The target is a DUF4426 domain-containing protein from Gammaproteobacteria.

Target sequence: MASNKLLSLCTTLLFCIAVSTTTAFAEQKKSIPGYDVHYMAFSTSMLTPEIAKSYRIQRSKTRAVVTISMLDAETQAASAGLVRGEVRNAVGQLQTLDFQKVQEQEAIYYLATFRFVDEETLKFNIEMGPEKATKLHNIEFSQQLFIE

Starting minibinder sequence: ELRITQITISGNDVELEFNNGRRARFRSVAYRFRPARDPEDPDKEVYVLTLILFDPRGPSYQVEFVVSPEEAEEVRAALADDHKLVLELSEDQ

The two are predicted to dock like this:
């Protein structure tokens, strides 16, 4: 397998590199009536310092963040919602997730931090629905986390 | 099957181009370089780069790909907003 390389001859600060590699692009989404719920969890040490500061999250090798966003299934517009949940490790130890709402332009994210141990697989149980809902819907997912 | 053919990085601004010609812009909020070995050459070190991308409309995505140590240096500089980097991705064999 040979690498392909593009030369950049730009007088501006522009560089071009050809990469021969396998790429993975993953969508983490579950549907509830009327909405698509996007979720993701990763170590807070992966956050850039500027982003961590803006979210008021302390970067740490022992803490992770879970992000939740709800989009209208027809329009894909971000929707505010009621979000609560918990995370459990393999032996059933539980942490309650305290979500903060972050609004950025048209996007709405719900963020919560929690503690984790290297290589641990965590199970999330999230209840979510629109702000005026009388009943919330449950989504479950798992994520393995690594100390960065 | 939808595949990424190009990644453009300038600080937190990341643009993806796909094999169907569509382009999408994201904000990179997190990244990770994980050292690994090239499966075709175990003596050769590589990095697995993970980018966490936030869509300004709300979805989030993870993109993961392999880079050499030299490519990793260029990506780090682009993420630090030192210059704009265009990565052309190919399915070699």
């Amino acid at each position: 397998m040979a690498s392909n390389k593009l030369l950049s001859l730009c007088t501006t600060l522009l560089f071009c590199i050809a990469v021969s590699t396998t790429t993975a692009f993953a969508e983490q989404k579950k549907s509830i009536p009327g909405y698509d719920v996007h979720y993701m969890a990763f170590s807070t040490s992966m956050l850039t310092p500027e982003i961590a500061k803006s979210y008021r999250i302390q970067r740490s090798k022992t803490r992770a963040v879970v992000t939740i966003s709800m989009l209208d299934a027809e329009t894909q517009a971000a929707s505010a919602g009621l979000v609560r949940g918990e995370v459990r490790n393999a032996v059933g130890q539980l942490q309650t997730l305290d979500f903060q709402k972050v609004q950025e332009q048209e996007a709405i994210y719900y963020l919560a931090t929690f503690r984790f141990v290297d290589e641990e697989t965590l199970k999330f149980n999230i209840e979510m629905g629109p702000e005026k809902a009388t009943k919330l819907h449950n989504i479950e997912f798992s994520q393995q986390l690594f100390i960065e | 099957e939808l595949r990424i053919t190009q990644i453009t990085i300038s600080g937190n601004d990341v643009e993806l181009e796909f094999n169907n010609g569509r382009r999408a812009r994201f904000r990179s909020v997190a990244y990770r370089f994980r050292p690994a070995r090239d499966p075709e050459d175990p003596d050769k070190e590589v990095y697995v780069l993970t980018l966490i991308l936030f869509d300004p409309r709300g979805p989030s995505y993870q993109v993961e790909f392999v880079v050499s140590p030299e490519e990793a240096e260029e990506v780090r500089a682009a993420l630090a907003d030192d210059h704009k980097l265009v990565l052309e991705l190919s399915e070699d064999q």

All structures and binding effects here are computed predictions, not measurements.

## Trial 1: H83W

Introduced into this binder, H83W is a large setback for predicted binding. The loop histidine rests against the target's F15, whereas tryptophan meets L13 instead. Elsewhere, binder L16 leaves target F25, and the backbone of binder G58 loses its hydrogen bond to target S69. The larger ring may disturb the fit beyond its own loop. The starting sequence remains the working design.

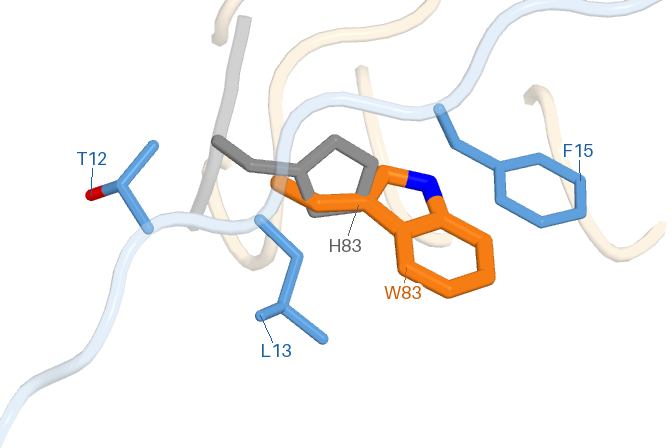
H83W, with the old side chain in gray, the new one in orange, and target T12, L13 and F15 in blue. Only one of the repeated predictions is pictured each time, with dashes for its possible hydrogen bonds; some don't hold up in repeat predictions, and the text doesn't count them.

## Trial 2: F65Y

With F65Y, predicted binding weakens. On the binder's fifth strand, phenylalanine only grazes target T21, T22 and T23, while tyrosine settles against T23. Despite some gains nearby, binder L16 and V63 both lose touch with target F25, which may outweigh the closer local fit. The mutation is dropped.

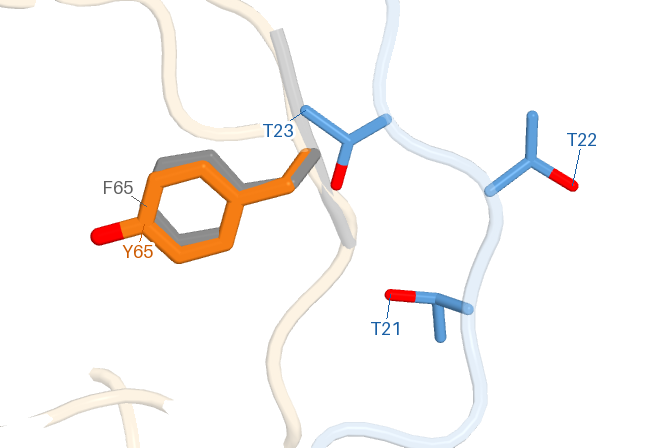
F65Y beside target T21, T22 and T23.

## Trial 3: V29L

The V29L variant is predicted to bind the target far worse. This third-strand position keeps its backbone hydrogen bond to target T48 but loses its hydrophobic contact with I51. The salt bridge from binder R27 to target E104 also goes. Compact, beta-branched valine seems to fit better than the longer leucine, and it stays.

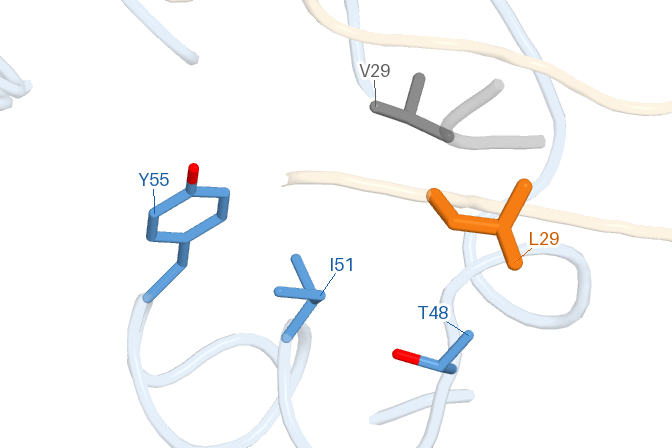
V29L with target T48, I51 and Y55.

## Trial 4: R27L

For R27L, the prediction is a much looser binder than the working design. Arginine on the third strand pairs with the target's negatively charged E104, while leucine merely brushes target I51. The binder shifts, and its P56 loses a backbone hydrogen bond to target A107. The charge may help hold the binder in position, and R27 is retained.

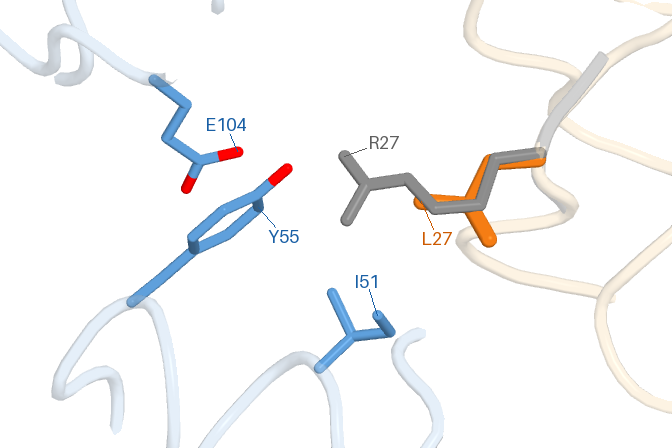
R27L with target I51, Y55 and E104.

## Trial 5: S90L

In this binder, S90L is a neutral change for predicted binding. The loop keeps its backbone hydrogen bond to target V19, and leucine adds nonpolar contact with A18 and V19. That extra contact brings no evident benefit, so serine stays.

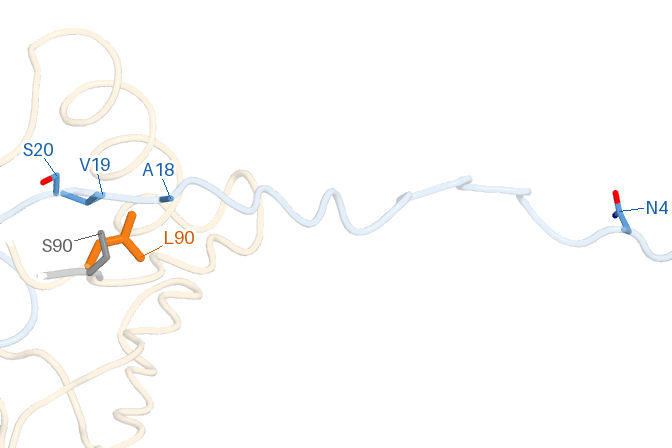
S90L near target N4, A18, V19 and S20.

## Trial 6: A30F, G58A and V86L

With A30F, G58A and V86L, predicted binding weakens sharply. Beforehand, binder A30 nestles among target F42, M46 and L47, binder G58 bonds to target S69, and binder V86 pairs with the backbone of target F15 and I17. The variant cannot be placed reliably on the target, so its contacts are unknown. Crowding by phenylalanine is plausible, but no mutation can be singled out, and all are discarded.

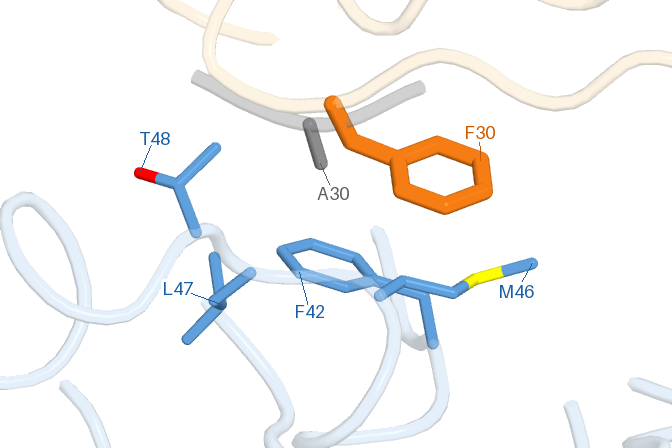
A30F with target F42, M46, L47 and T48.

## Trial 7: P56L, F65V and D92N

The variant carrying P56L, F65V and D92N is expected to bind better. Binder L56 preserves its loop's backbone bond to target A107. Valine, well suited to strands, makes firmer contact with target T23 than phenylalanine does, while binder N92 eases away from target S20. Binder R27 also gains contact with target I51. The credit cannot be divided, and all three mutations enter the working design.

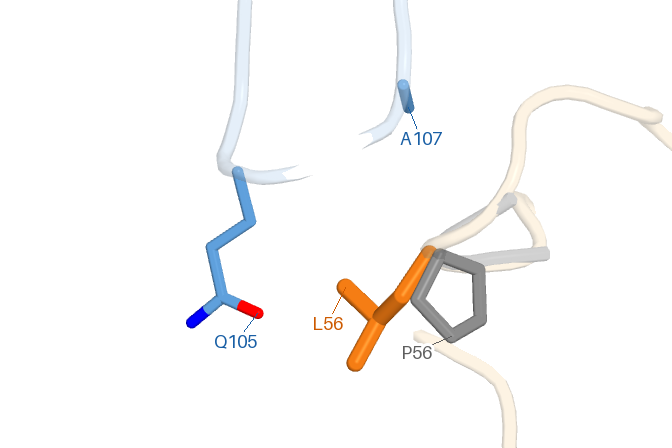
P56L beside target Q105 and A107.

## Trial 8: D55E

D55E gives a binder predicted to be much looser than the working design. This fourth-strand residue keeps its charge and its backbone hydrogen bond to target Y109. The losses lie elsewhere: binder L16, F54 and G58 let go of target F25, T67 and S69, respectively. The extra methylene may unsettle the neighboring turn. D55 stays.

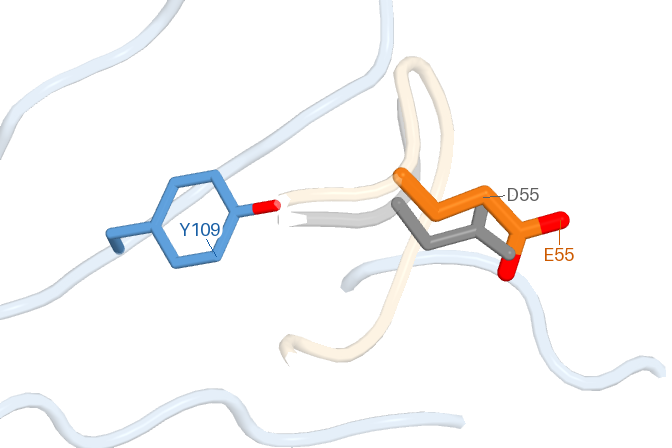
D55E next to target Y109.

## Trial 9: P59R

Introduced into the working design, P59R is an improvement for predicted binding. Like proline, arginine lies against target H38 and L71 from the fifth strand, but it also reaches Q76 with a hydrogen bond. Binder R57 gains a bond to the backbone of that same glutamine. These additions appear to outweigh losses that include the bond from binder D55 to target Y109. P59R is carried forward.

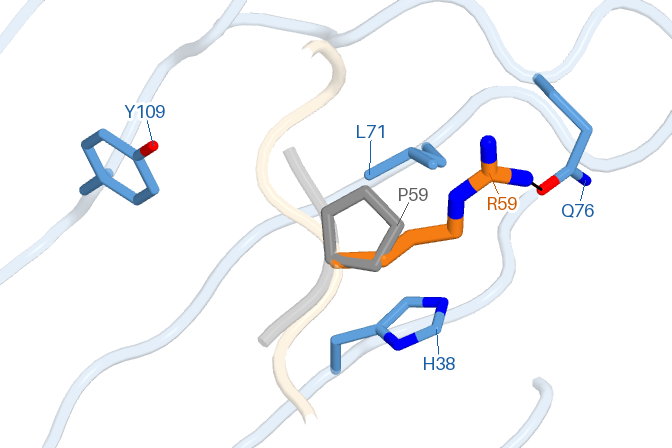
P59R with target H38, L71, Q76 and Y109.

## Trial 10: R27K, Q62L and E71Q

With R27K, Q62L and E71Q, predicted binding holds steady. The binder shifts and gives up arginine's hydrogen bond to target Y55, but lysine maintains the contact with I51 and the salt bridge to E104. Binder L62 keeps its backbone bond to target A26 and adds contact with M40, while helix position 71 has no stable target partner either way. Lysine seems a workable substitute here, though none of these mutations is kept.

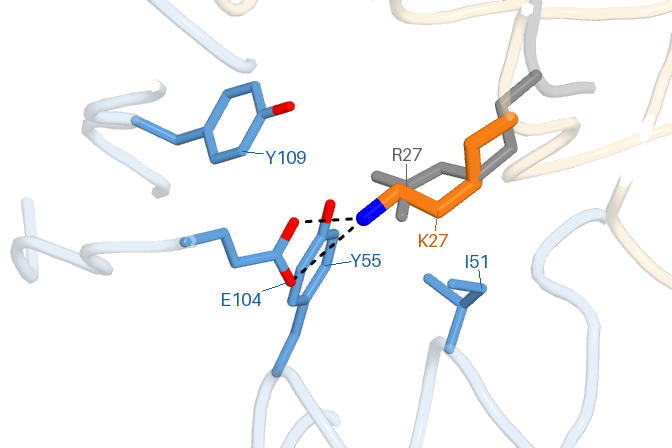
R27K with target I51, Y55, E104 and Y109.

## Trial 11: S28L, F54I and S60P

The variant with S28L, F54I and S60P is predicted to bind better. On the fifth strand, serine meets only target M40, whereas proline's ring fits against H38, Y39, M40 and T67. Binder I54 keeps target Y109 but gives up T67, and position 28 still only skims target I51.

Binder R57 gains a backbone bond to target I108, although hydrogen bonds to target Y55 and S69 disappear, as does the one from binder R59 to target Q76. Proline's broader contact is a possible explanation, but it is not tested alone. All three mutations join the working design.

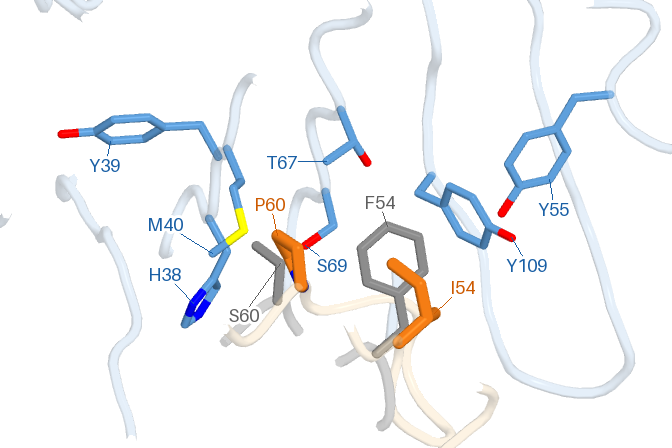
S60P and F54I with target H38, Y39, M40, Y55, T67, S69 and Y109.

## Trial 12: Q62K

For Q62K, the prediction is a binder on par with the working design. Lysine preserves both the backbone bond to target A26 and the contact with M40. This strand position probably depends more on its backbone than on the tip of its side chain. Glutamine stays.

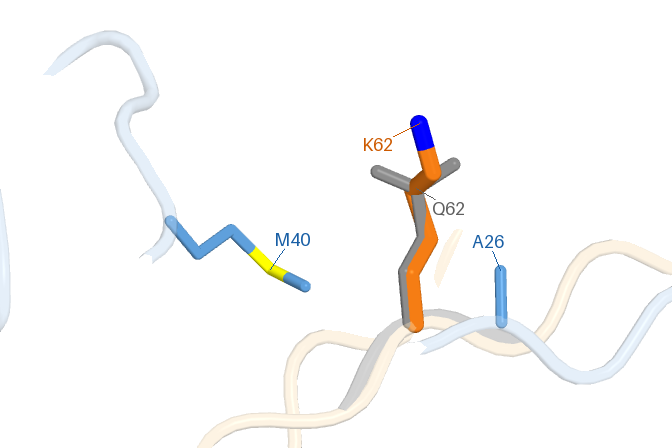
Q62K near target A26 and M40, with the old binder overlaid on the new pose.

## Trial 13: N12A, R59Q and V66F

Introduced together, N12A, R59Q and V66F are neutral for predicted binding. The binder loses the hydrogen bond from its N12 to target E50 and the backbone bond from its V66 to target T22. Glutamine at 59 gives up target L71 but forms a hydrogen bond to H38. The changes may offset one another, or each may matter little. None is adopted.

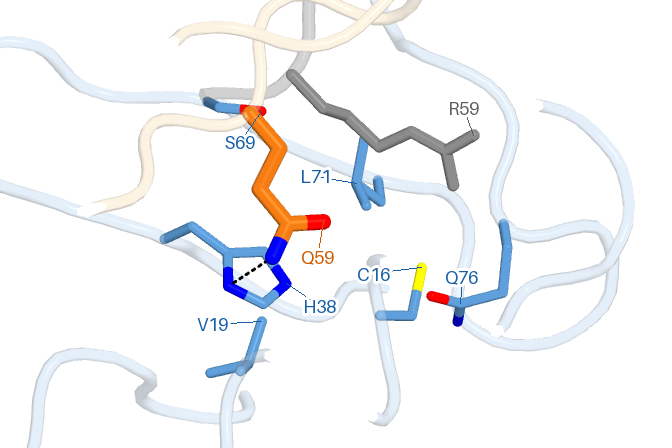
R59Q with target C16, V19, H38, S69, L71 and Q76.

## Trial 14: F18M, R32E and R59Y

With F18M, R32E and R59Y, predicted binding weakens. On the third strand, R32E replaces a salt bridge to target E148 with a close approach of negative charges. Binder M18 still meets target F25, and binder Y59 keeps target H38 and L71 while adding a hydrogen bond to H38. Repulsion is a plausible cause, but binder L16 also loses target F25, and binder P60 loses target H38 and Y39. The set is dropped.

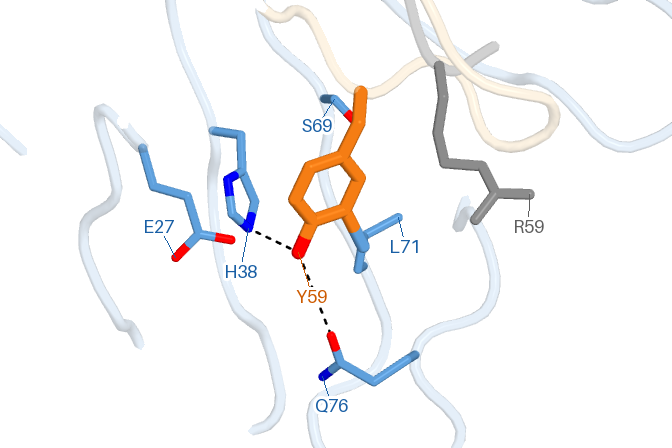
R59Y with target E27, H38, S69, L71 and Q76.

## Trial 15: F18I, R32Q and R57K

The variant with F18I, R32Q and R57K is expected to bind about equally well. Binder I18 no longer holds target F25, while binder K57 preserves its loop's bonds to target Q76 and I108. Glutamine at 32 stays against target M46 and E148 without a salt bridge. Losing the charge therefore looks less costly than reversing it, although neither change is isolated. The working design is unchanged.

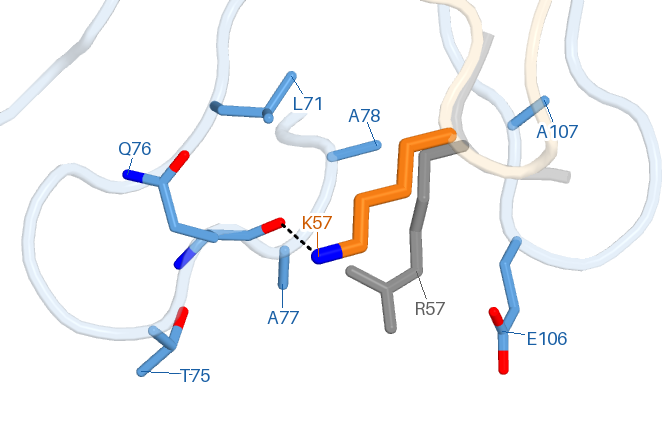
R57K with target L71, T75, Q76, A77, A78, E106 and A107.

## Trial 16: E1I, I4L and A30G

E1I, I4L and A30G leave predicted binding level with the working design. Binder position 1 has no lasting target contact either way, and binder L4 loses target F25. Glycine at 30 gives up alanine's snug fit against target F42, M46 and L47. New contacts from binder R27 to target Y109 and binder T50 to target M46 may compensate. These mutations are not kept.

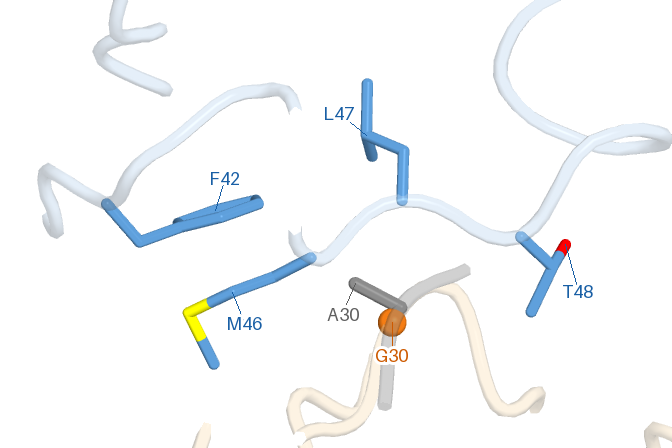
A30G with target F42, M46, L47 and T48.

## What the target wants

The best design combines S28L, F54I, P56L, P59R, S60P, F65V and D92N, and is predicted to bind far better than the start.

Final sequence: ELRITQITISGNDVELEFNNGRRARFRLVAYRFRPARDPEDPDKEVYVLTLILIDLRGRPYQVEVVVSPEEAEEVRAALADDHKLVLELSENQ

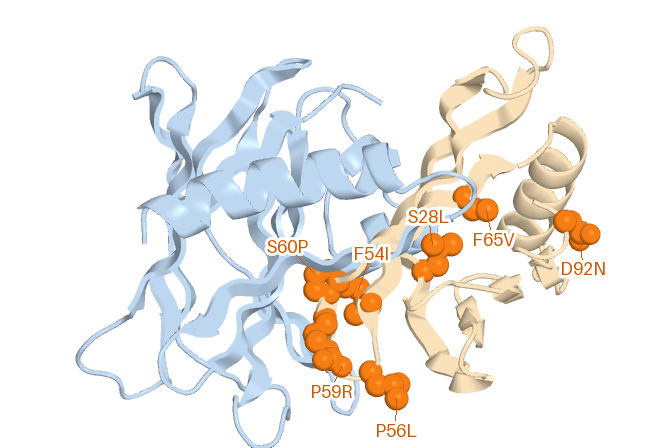
The final complex, with the target in pale blue, the binder in pale orange, and side chains that differ from the start as orange spheres.

The predictions favor backbone pairing supported by closely fitted side chains. Binder V29 and Y31 pair with target T48 and M46, binder L56 and R57 with target A107 and I108, and binder Q62, E64 and V66 with target A26, A24 and T22.

Around these bonds, the favored binder surrounds target F25 with hydrophobic residues, including its L16, Y61 and V63, and sets its I52 against target M40, F42 and M46. The L16 contact disappears in every setback that can be reliably modelled, so it looks worth protecting. Valine suits binder position 29, a small residue appears to suit 30, and a long, positive side chain suits 27. At 59, arginine improves on proline. I54, P60 and V65 offer compact nonpolar surfaces to target Y109, the H38 to M40 stretch and T23, though their support comes only from combined mutations. Binder positions 62 and 90 tolerate change.

The predictions disfavor the added bulk of V29L, D55E, F65Y and H83W, as well as leucine at binder position 27. More tentatively, they argue against a large ring at 30 and a negative charge at 32, facing the target's E148.